Designing a minibinder for a yippee-like protein

The target is a yippee-like protein from the plant group Petrosaviidae, or possibly one domain of it. A helical minibinder of 81 residues meets it at a site made largely of loops.

Target sequence: MGLLFLERLEGEGVFRCRRCRVDAASKDAIISRDFYGRSGRAYLFDHVVNICLGPNEDRYLVTGLHTVNDIYCSCCQQILGWRYEKAYEQSQKYKEGKYILERARMVKDG

Starting binder sequence: NDLLEFLDKMENADVEDAKIKLDGIADYVDFKYDKLSDRAKILIKQLFKMIREGKIDKEIFKKLLKEFVALMKEFVKRESQ

A model of the two together, with the target as the first chain:
Amino acid sequence: MGLLFLERLEGEGVFRCRRCRVDAASKDAIISRDFYGRSGRAYLFDHVVNICLGPNEDRYLVTGLHTVNDIYCSCCQQILGWRYEKAYEQSQKYKEGKYILERARMVKDG
Amino acid sequence: NDLLEFLDKMENADVEDAKIKLDGIADYVDFKYDKLSDRAKILIKQLFKMIREGKIDKEIFKKLLKEFVALMKEFVKRESQ
Repeated sequence: MGLLFLERLEGEGVFRCRRCRVDAASKDAIISRDFYGRSGRAYLFDHVVNICLGPNEDRYLVTGLHTVNDIYCSCCQQILGWRYEKAYEQSQKYKEGKYILERARMVKDG
Repeated sequence: NDLLEFLDKMENADVEDAKIKLDGIADYVDFKYDKLSDRAKILIKQLFKMIREGKIDKEIFKKLLKEFVALMKEFVKRESQ
């Protein structure tokens, strides 16, 4: 785990790791609430904090080839979702560099 | 059920919003793909082909989407038992 640096998010609508409650994302960073993944509802964010990324893995989705990384809480190592490293179909490129956090893995501050 | 509600909203959405919702469910569909009926597999591939190519006949897209949603609702109900 090395040196741990935790960033704090200000304001209302902060999503936190369900297990350890460290900040992960602001509601203001939500790009889309229209995602549904393996573990249920998920939101697409353009900015997240206090996370570590797993290795790149290719997924052959019905929307074409994607390269993704799993997202882990940097504090407690709970898996939180995944990040789109690359989307090979032009219609899917809006997801590149963006983060999916699964609602079941989060709690929201007020 | 959250997934049934998501599917209802997708079926009732206009074409542009339905495209977004279909993209949003793709990960779920991929994880469950081997359990889907052959017809559902055909429909989801056709729907994403239309989206990928950008040549969408609204009438055809809505008909295919309605059938796909119906099949997915049945699938989700069976999975929740």

The site includes the target loop running through Asp34, Phe35, Tyr36, Gly37 and Arg38, and another carrying Leu61, Val62 and Thr63. Strands supply Arg41, Trp82 and Tyr84, and a mostly polar stretch extends from Glu89 to Lys95. All structures and binding changes here are computed, and none has been checked by experiment. Each variant is built on the running best, initially the starting design, and every swap names a binder position.

We begin with K21E, A26V, Y28F and F31T. Binder Lys21 forms a salt bridge with target Asp34, Ala26 grazes target Val62 and Thr63, Tyr28 rests on target Tyr36 and Gly37, and Phe31 lies against target Arg38. Weaker or stronger: the binder with these swaps?

Result: Much weaker, by prediction. No reliable bound arrangement emerges. Glutamate could turn the attraction to target Asp34 into repulsion, but the four swaps cannot be separated.

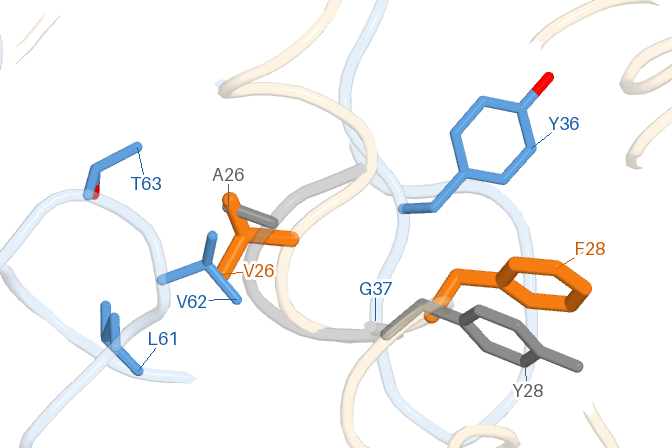
A26V and Y28F near target Tyr36, Gly37, Val62 and Thr63, with old side chains gray, new ones orange and target residues blue. The close-ups each come from a single predicted structure, whose polar contacts are dashed; the description keeps to bonds found in a majority of the models.

Is F31L, which replaces the ring lying against target Arg38, a neutral change as far as binding goes?

Result: Yes, about neutral in the model, and the running best stays. Leucine also touches target Arg38, suggesting that this contact does not require an aromatic ring.

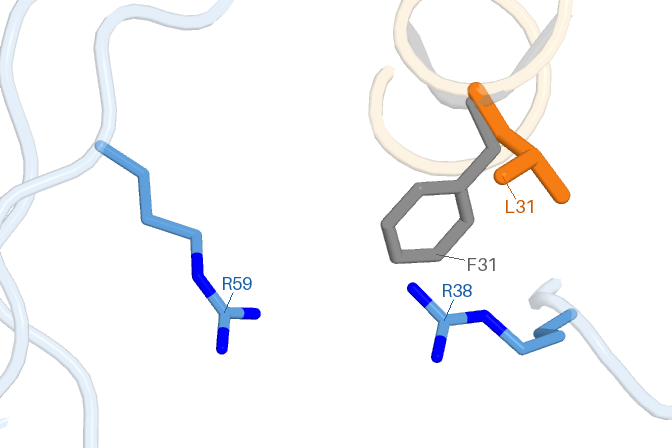
F31L beside target Arg38 and Arg59.

Now take L3Q, E5H, D23N and Y28F. Binder Leu3 and Tyr28 touch target Tyr36, Glu5 has no steady partner, and Asp23 hydrogen-bonds to target Gln92 and Tyr94. True or false: this variant binds less tightly than the running best.

Result: True, it is predicted to bind far less tightly, and cannot be placed with confidence. Both four-swap variants so far remove the hydroxyl of binder Tyr28, which makes Y28F a suspect without isolating it.

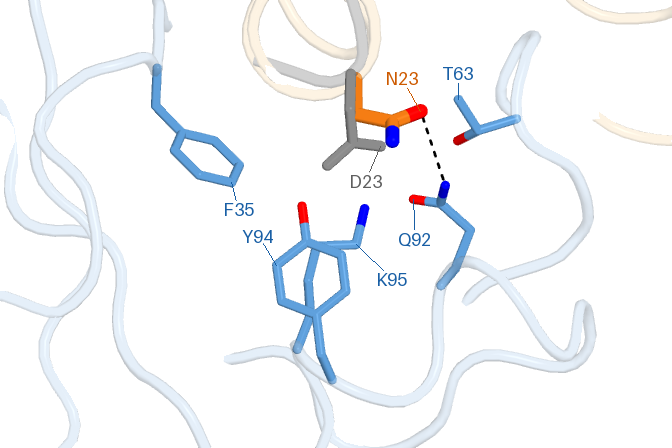
D23N, one of the four swaps, near target Gln92, Tyr94 and Lys95.

Will the target be bound less tightly after D23N alone, which removes the charge facing target Gln92 and Tyr94?

Result: No, about equally tightly by computation, and the swap is not kept. Asparagine holds on to target Gln92 but loses Tyr94, while binder Ile20 meets target Asp34 and binder Asp30 bonds to the backbone of target Val62. The charge at position 23 seems dispensable.

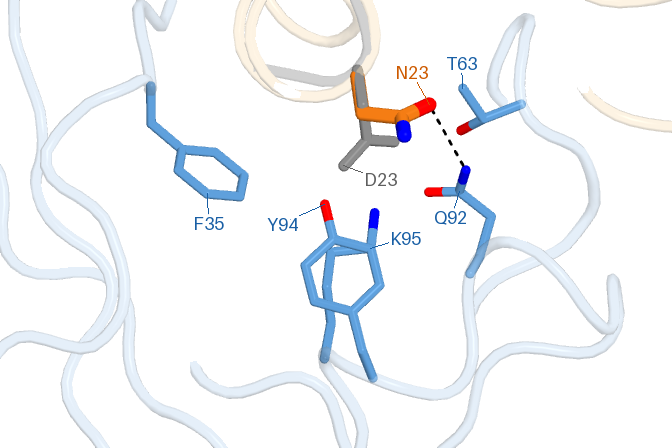
D23N among target Phe35, Thr63, Gln92 and Tyr94.

Combine D23N with G24H, A26S and R52K. Binder Asp23 bonds to target Gln92 and Tyr94, Gly24 shares a backbone hydrogen bond with target Tyr36, Ala26 brushes target Val62 and Thr63, and Arg52 touches target Glu89. Is this variant a poorer binder than the running best?

Result: Yes, a poorer one in the prediction, with no dependable placement. Since D23N alone is tolerated, the cause probably lies in the other swaps or their combination.

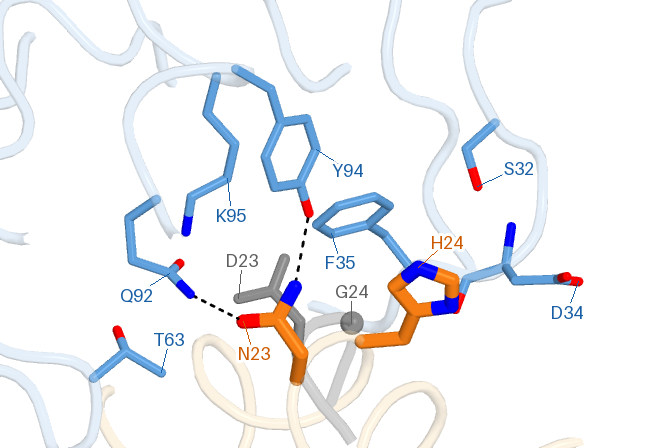
D23N and G24H near target Asp34, Phe35, Gln92 and Tyr94.

L3V shortens a first-helix side chain resting on target Tyr36, and F31Y adds a hydroxyl to the ring against target Arg38. Does binding rise?

Result: No, predicted binding stays about flat, and neither swap is kept. Both contacts persist, binder Val3 adds a backbone hydrogen bond to target Tyr36, and binder Ile25 reaches that tyrosine too. Both positions appear to accept these conservative changes.

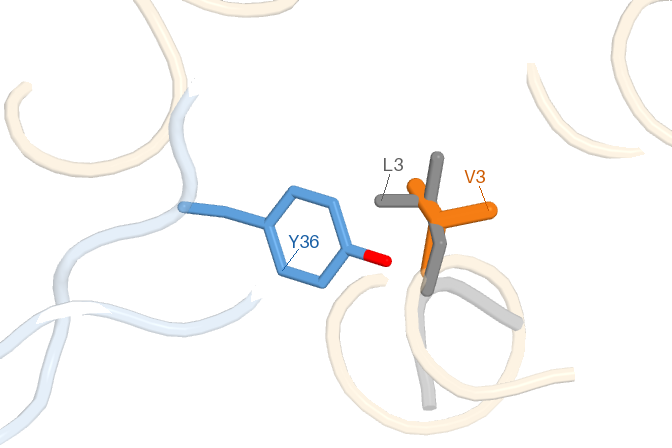
L3V beside target Tyr36.

G24N adds a side chain in the second helix, where glycine offers only its backbone bond to target Tyr36. Weaker or stronger?

Result: Stronger, by prediction, and this becomes the running best. Binder Asn24 keeps the backbone bond and settles against target Asp34 and Phe35. Binder Ile25 now touches target Tyr36, and binder Asp27 hydrogen-bonds to target Tyr84. These gains apparently outweigh the losses, which include the salt bridge from binder Lys21 to target Asp34.

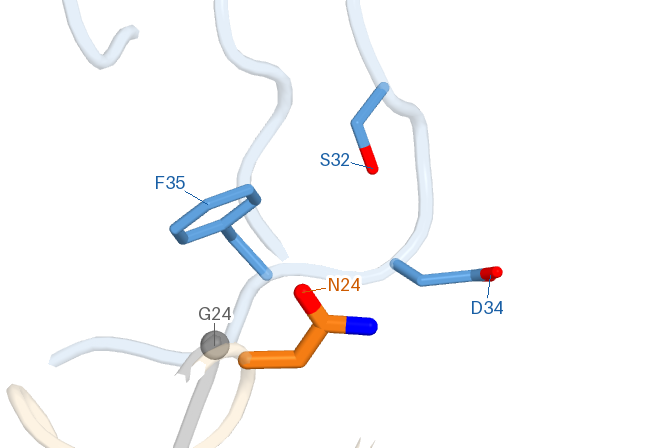
G24N beside target Ser32, Asp34 and Phe35.

Binder Phe6 lies against target Asp34 and Tyr36, and binder Phe31 against target Arg38. Is F6Y together with F31M a neutral change?

Result: No, it is computed to be very detrimental. Binder Tyr6 keeps the same partners, and binder Met31 extends to target Gly37 and Trp82, so the contacts do not explain the drop.

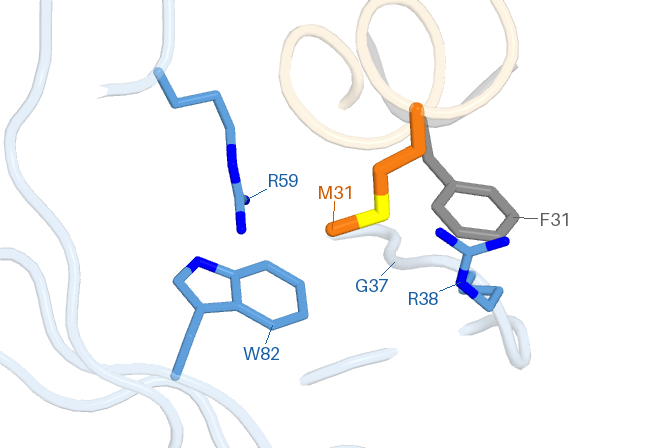
F31M near target Gly37, Arg38 and Trp82.

Binder Asp27 sits against target Trp82 and Tyr84, hydrogen-bonding to the latter. True or false: the D27Y variant binds less tightly than the running best does.

Result: True, modelled binding is weaker. Tyrosine touches target Leu61 and Trp82 but gives up Tyr84. Extra bulk seems a poor substitute for that hydrogen bond.

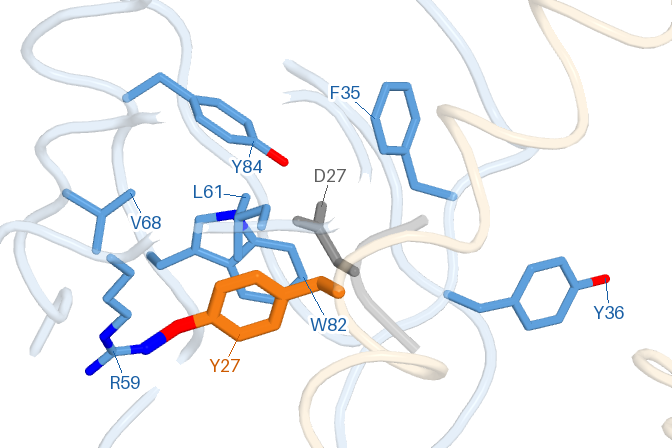
D27Y among target Leu61, Trp82 and Tyr84.

Binder Ile25 and Tyr28 both lean on target Tyr36, and Tyr28 also pairs with it backbone to backbone. Will the target be bound less tightly after I25V and Y28R?

Result: Yes, far less tightly by computation, with no trustworthy fit. Trimming one side chain and trading a ring for a flexible, charged one may dismantle the surface that holds target Tyr36.

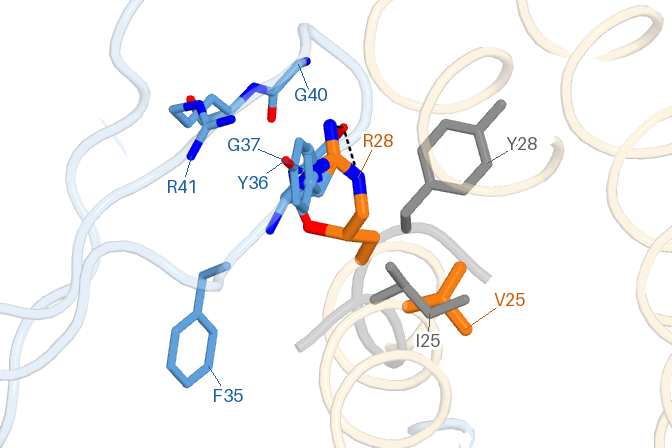
Y28R and I25V near target Tyr36, Gly37 and Arg41.

Consider D23L, D27V, F31Q and I44V. Binder Asp23 has polar links to target Gln92, Tyr94 and Lys95, and binder Asp27 to target Tyr84. Binder Phe31 touches target Arg38, and binder Ile44 touches target Val62. Is this variant a poorer binder?

Result: Yes, it is predicted to be much poorer, and its position on the target is uncertain. Leucine and valine side chains cannot replace the aspartates' hydrogen bonds, a plausible cause, though no swap is isolated.

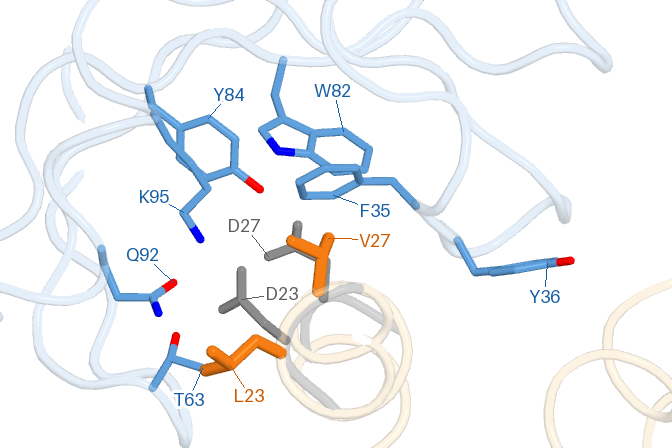
D27V and D23L near target Trp82, Tyr84, Gln92 and Lys95.

Binder Asp2 forms a salt bridge with target Arg41, while binder Asp30 meets target Leu61 and Val62, bonding to the latter's backbone. Does binding rise after D2E and D30S?

Result: Yes, predicted binding rises greatly, giving a new running best. Binder Glu2 bridges both target Arg41 and Arg103, probably thanks to its longer reach. Binder Ser30 keeps the backbone bond without placing a charge beside hydrophobic residues, which may also help. The credit cannot be divided.

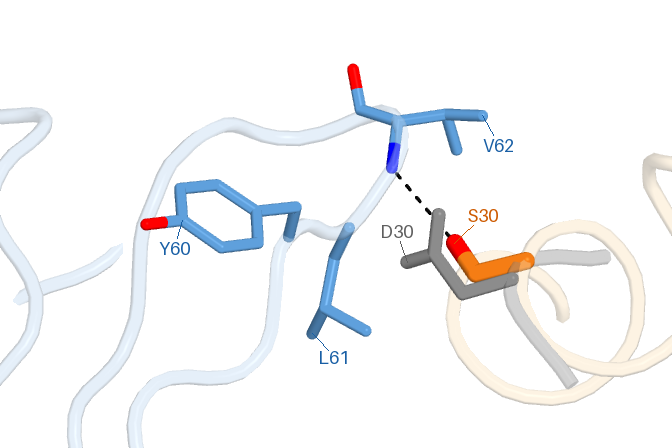
D30S beside target Tyr60, Leu61 and Val62.

Neither binder Ala18, in the second helix, nor binder Lys41, in the third, steadily touches the target. Weaker or stronger: the binder with A18G and K41R?

Result: Much weaker in the model. Neither new residue finds a steady partner, yet contacts fade elsewhere, including the bridge from binder Glu2 to target Arg103. Glycine may loosen its helix, although K41R could contribute.

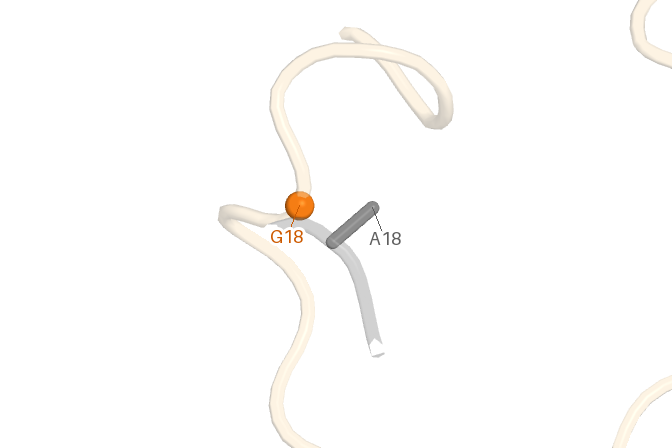
A18G, with no target residue close enough to be drawn.

Is D27I neutral, given that binder Asp27 touches target Trp82 and hydrogen-bonds to target Tyr84?

Result: No, it is predicted to be highly detrimental. Isoleucine meets target Gly37, Trp82 and Ile100 but cannot bond to Tyr84, and binder Glu2 loses target Arg103. Again, nonpolar contact seems not to repay the missing bond.

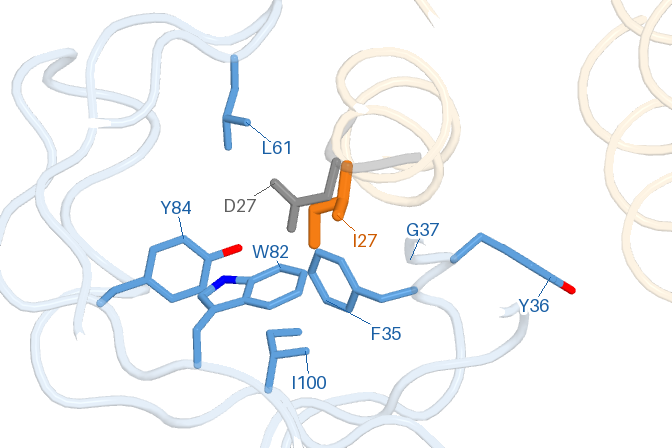
D27I among target Gly37, Trp82, Tyr84 and Ile100.

D27T replaces the same aspartate, and F48L replaces a third-helix ring lying on target Val62 and Thr63. True or false: this variant binds less tightly than the running best.

Result: True, far less tightly by prediction. Binder Thr27, though polar, touches target Gly37 and Trp82 without bonding to Tyr84, and binder Leu48 keeps only target Val62. Either loss could matter.

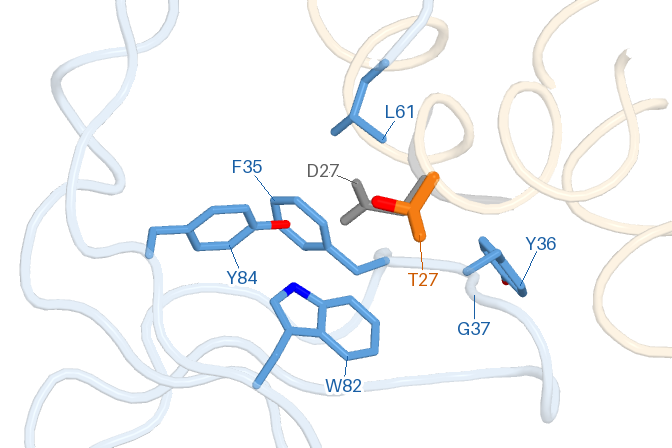
D27T near target Gly37, Trp82 and Tyr84.

Take I44V, Q46E, R52E and K62M. Binder Ile44 touches target Val62, binder Arg52 just skims target Glu89, and binder Gln46 and Lys62 have no steady partners. Will the target be bound less tightly?

Result: No, more tightly by computation, and all four swaps enter the running best. Binder Val44 still reaches target Val62, and binder Glu52 hydrogen-bonds to target Ser91. That bond may outweigh the like charge of nearby target Glu89, but no single swap can be credited.

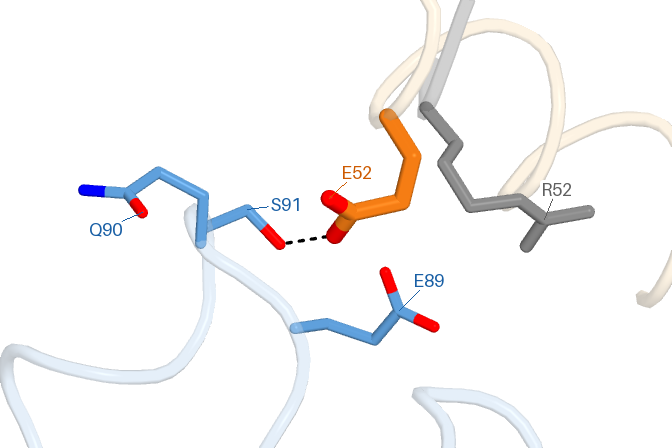
R52E beside target Glu89, Gln90 and Ser91.

Binder Tyr28 rests on target Tyr36 and Gly37 and shares a backbone bond with the former. Is the Y28R variant a poorer binder than the running best?

Result: Yes, a far poorer one in the prediction, with no convincing bound arrangement. This swap does damage even without I25V, probably by removing the ring that covers the target loop.

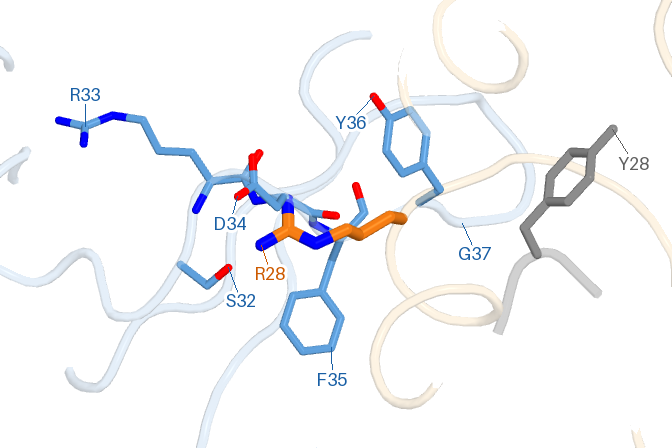
Y28R laid onto the earlier design's pose, near target Phe35, Tyr36 and Gly37.

The overall best design carries D2E, G24N, D30S, I44V, Q46E, R52E and K62M. It is predicted to bind far better than the start, through a confidently modelled interface.

Final binder sequence: NELLEFLDKMENADVEDAKIKLDNIADYVSFKYDKLSDRAKILVKELFKMIEEGKIDKEIFMKLLKEFVALMKEFVKRESQ

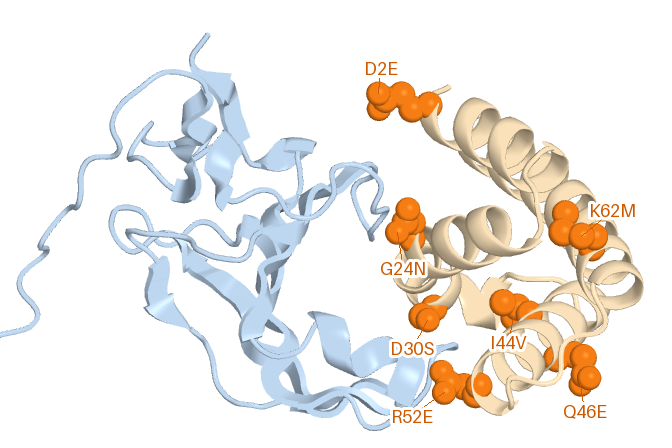
The final complex, with the target pale blue, the binder pale orange and the side chains that differ from the start as orange spheres.

What does this target want from a binder? The predictions favor an interface carried by the second helix, with Tyr28 over target Tyr36 and Gly37, Asp27 bonded to target Trp82 and Tyr84, and Asn24 against target Asp34. Small, polar Ser30 suits the backbone of target Val62. Binder position 23 accepts aspartate or asparagine, and position 31 accepts phenylalanine, leucine or tyrosine.

Around that core, the favored binder offers Glu2 to target Arg41 and Arg103, Glu52 to target Ser91, hydrophobic side chains at 3 and 6 to target Tyr36, and others at 44 and 48 to target Val62. The predictions argue against arginine at 28 and against giving up the aspartate at 27. Less certainly, they warn against glycine at 18, even though it lies away from the target.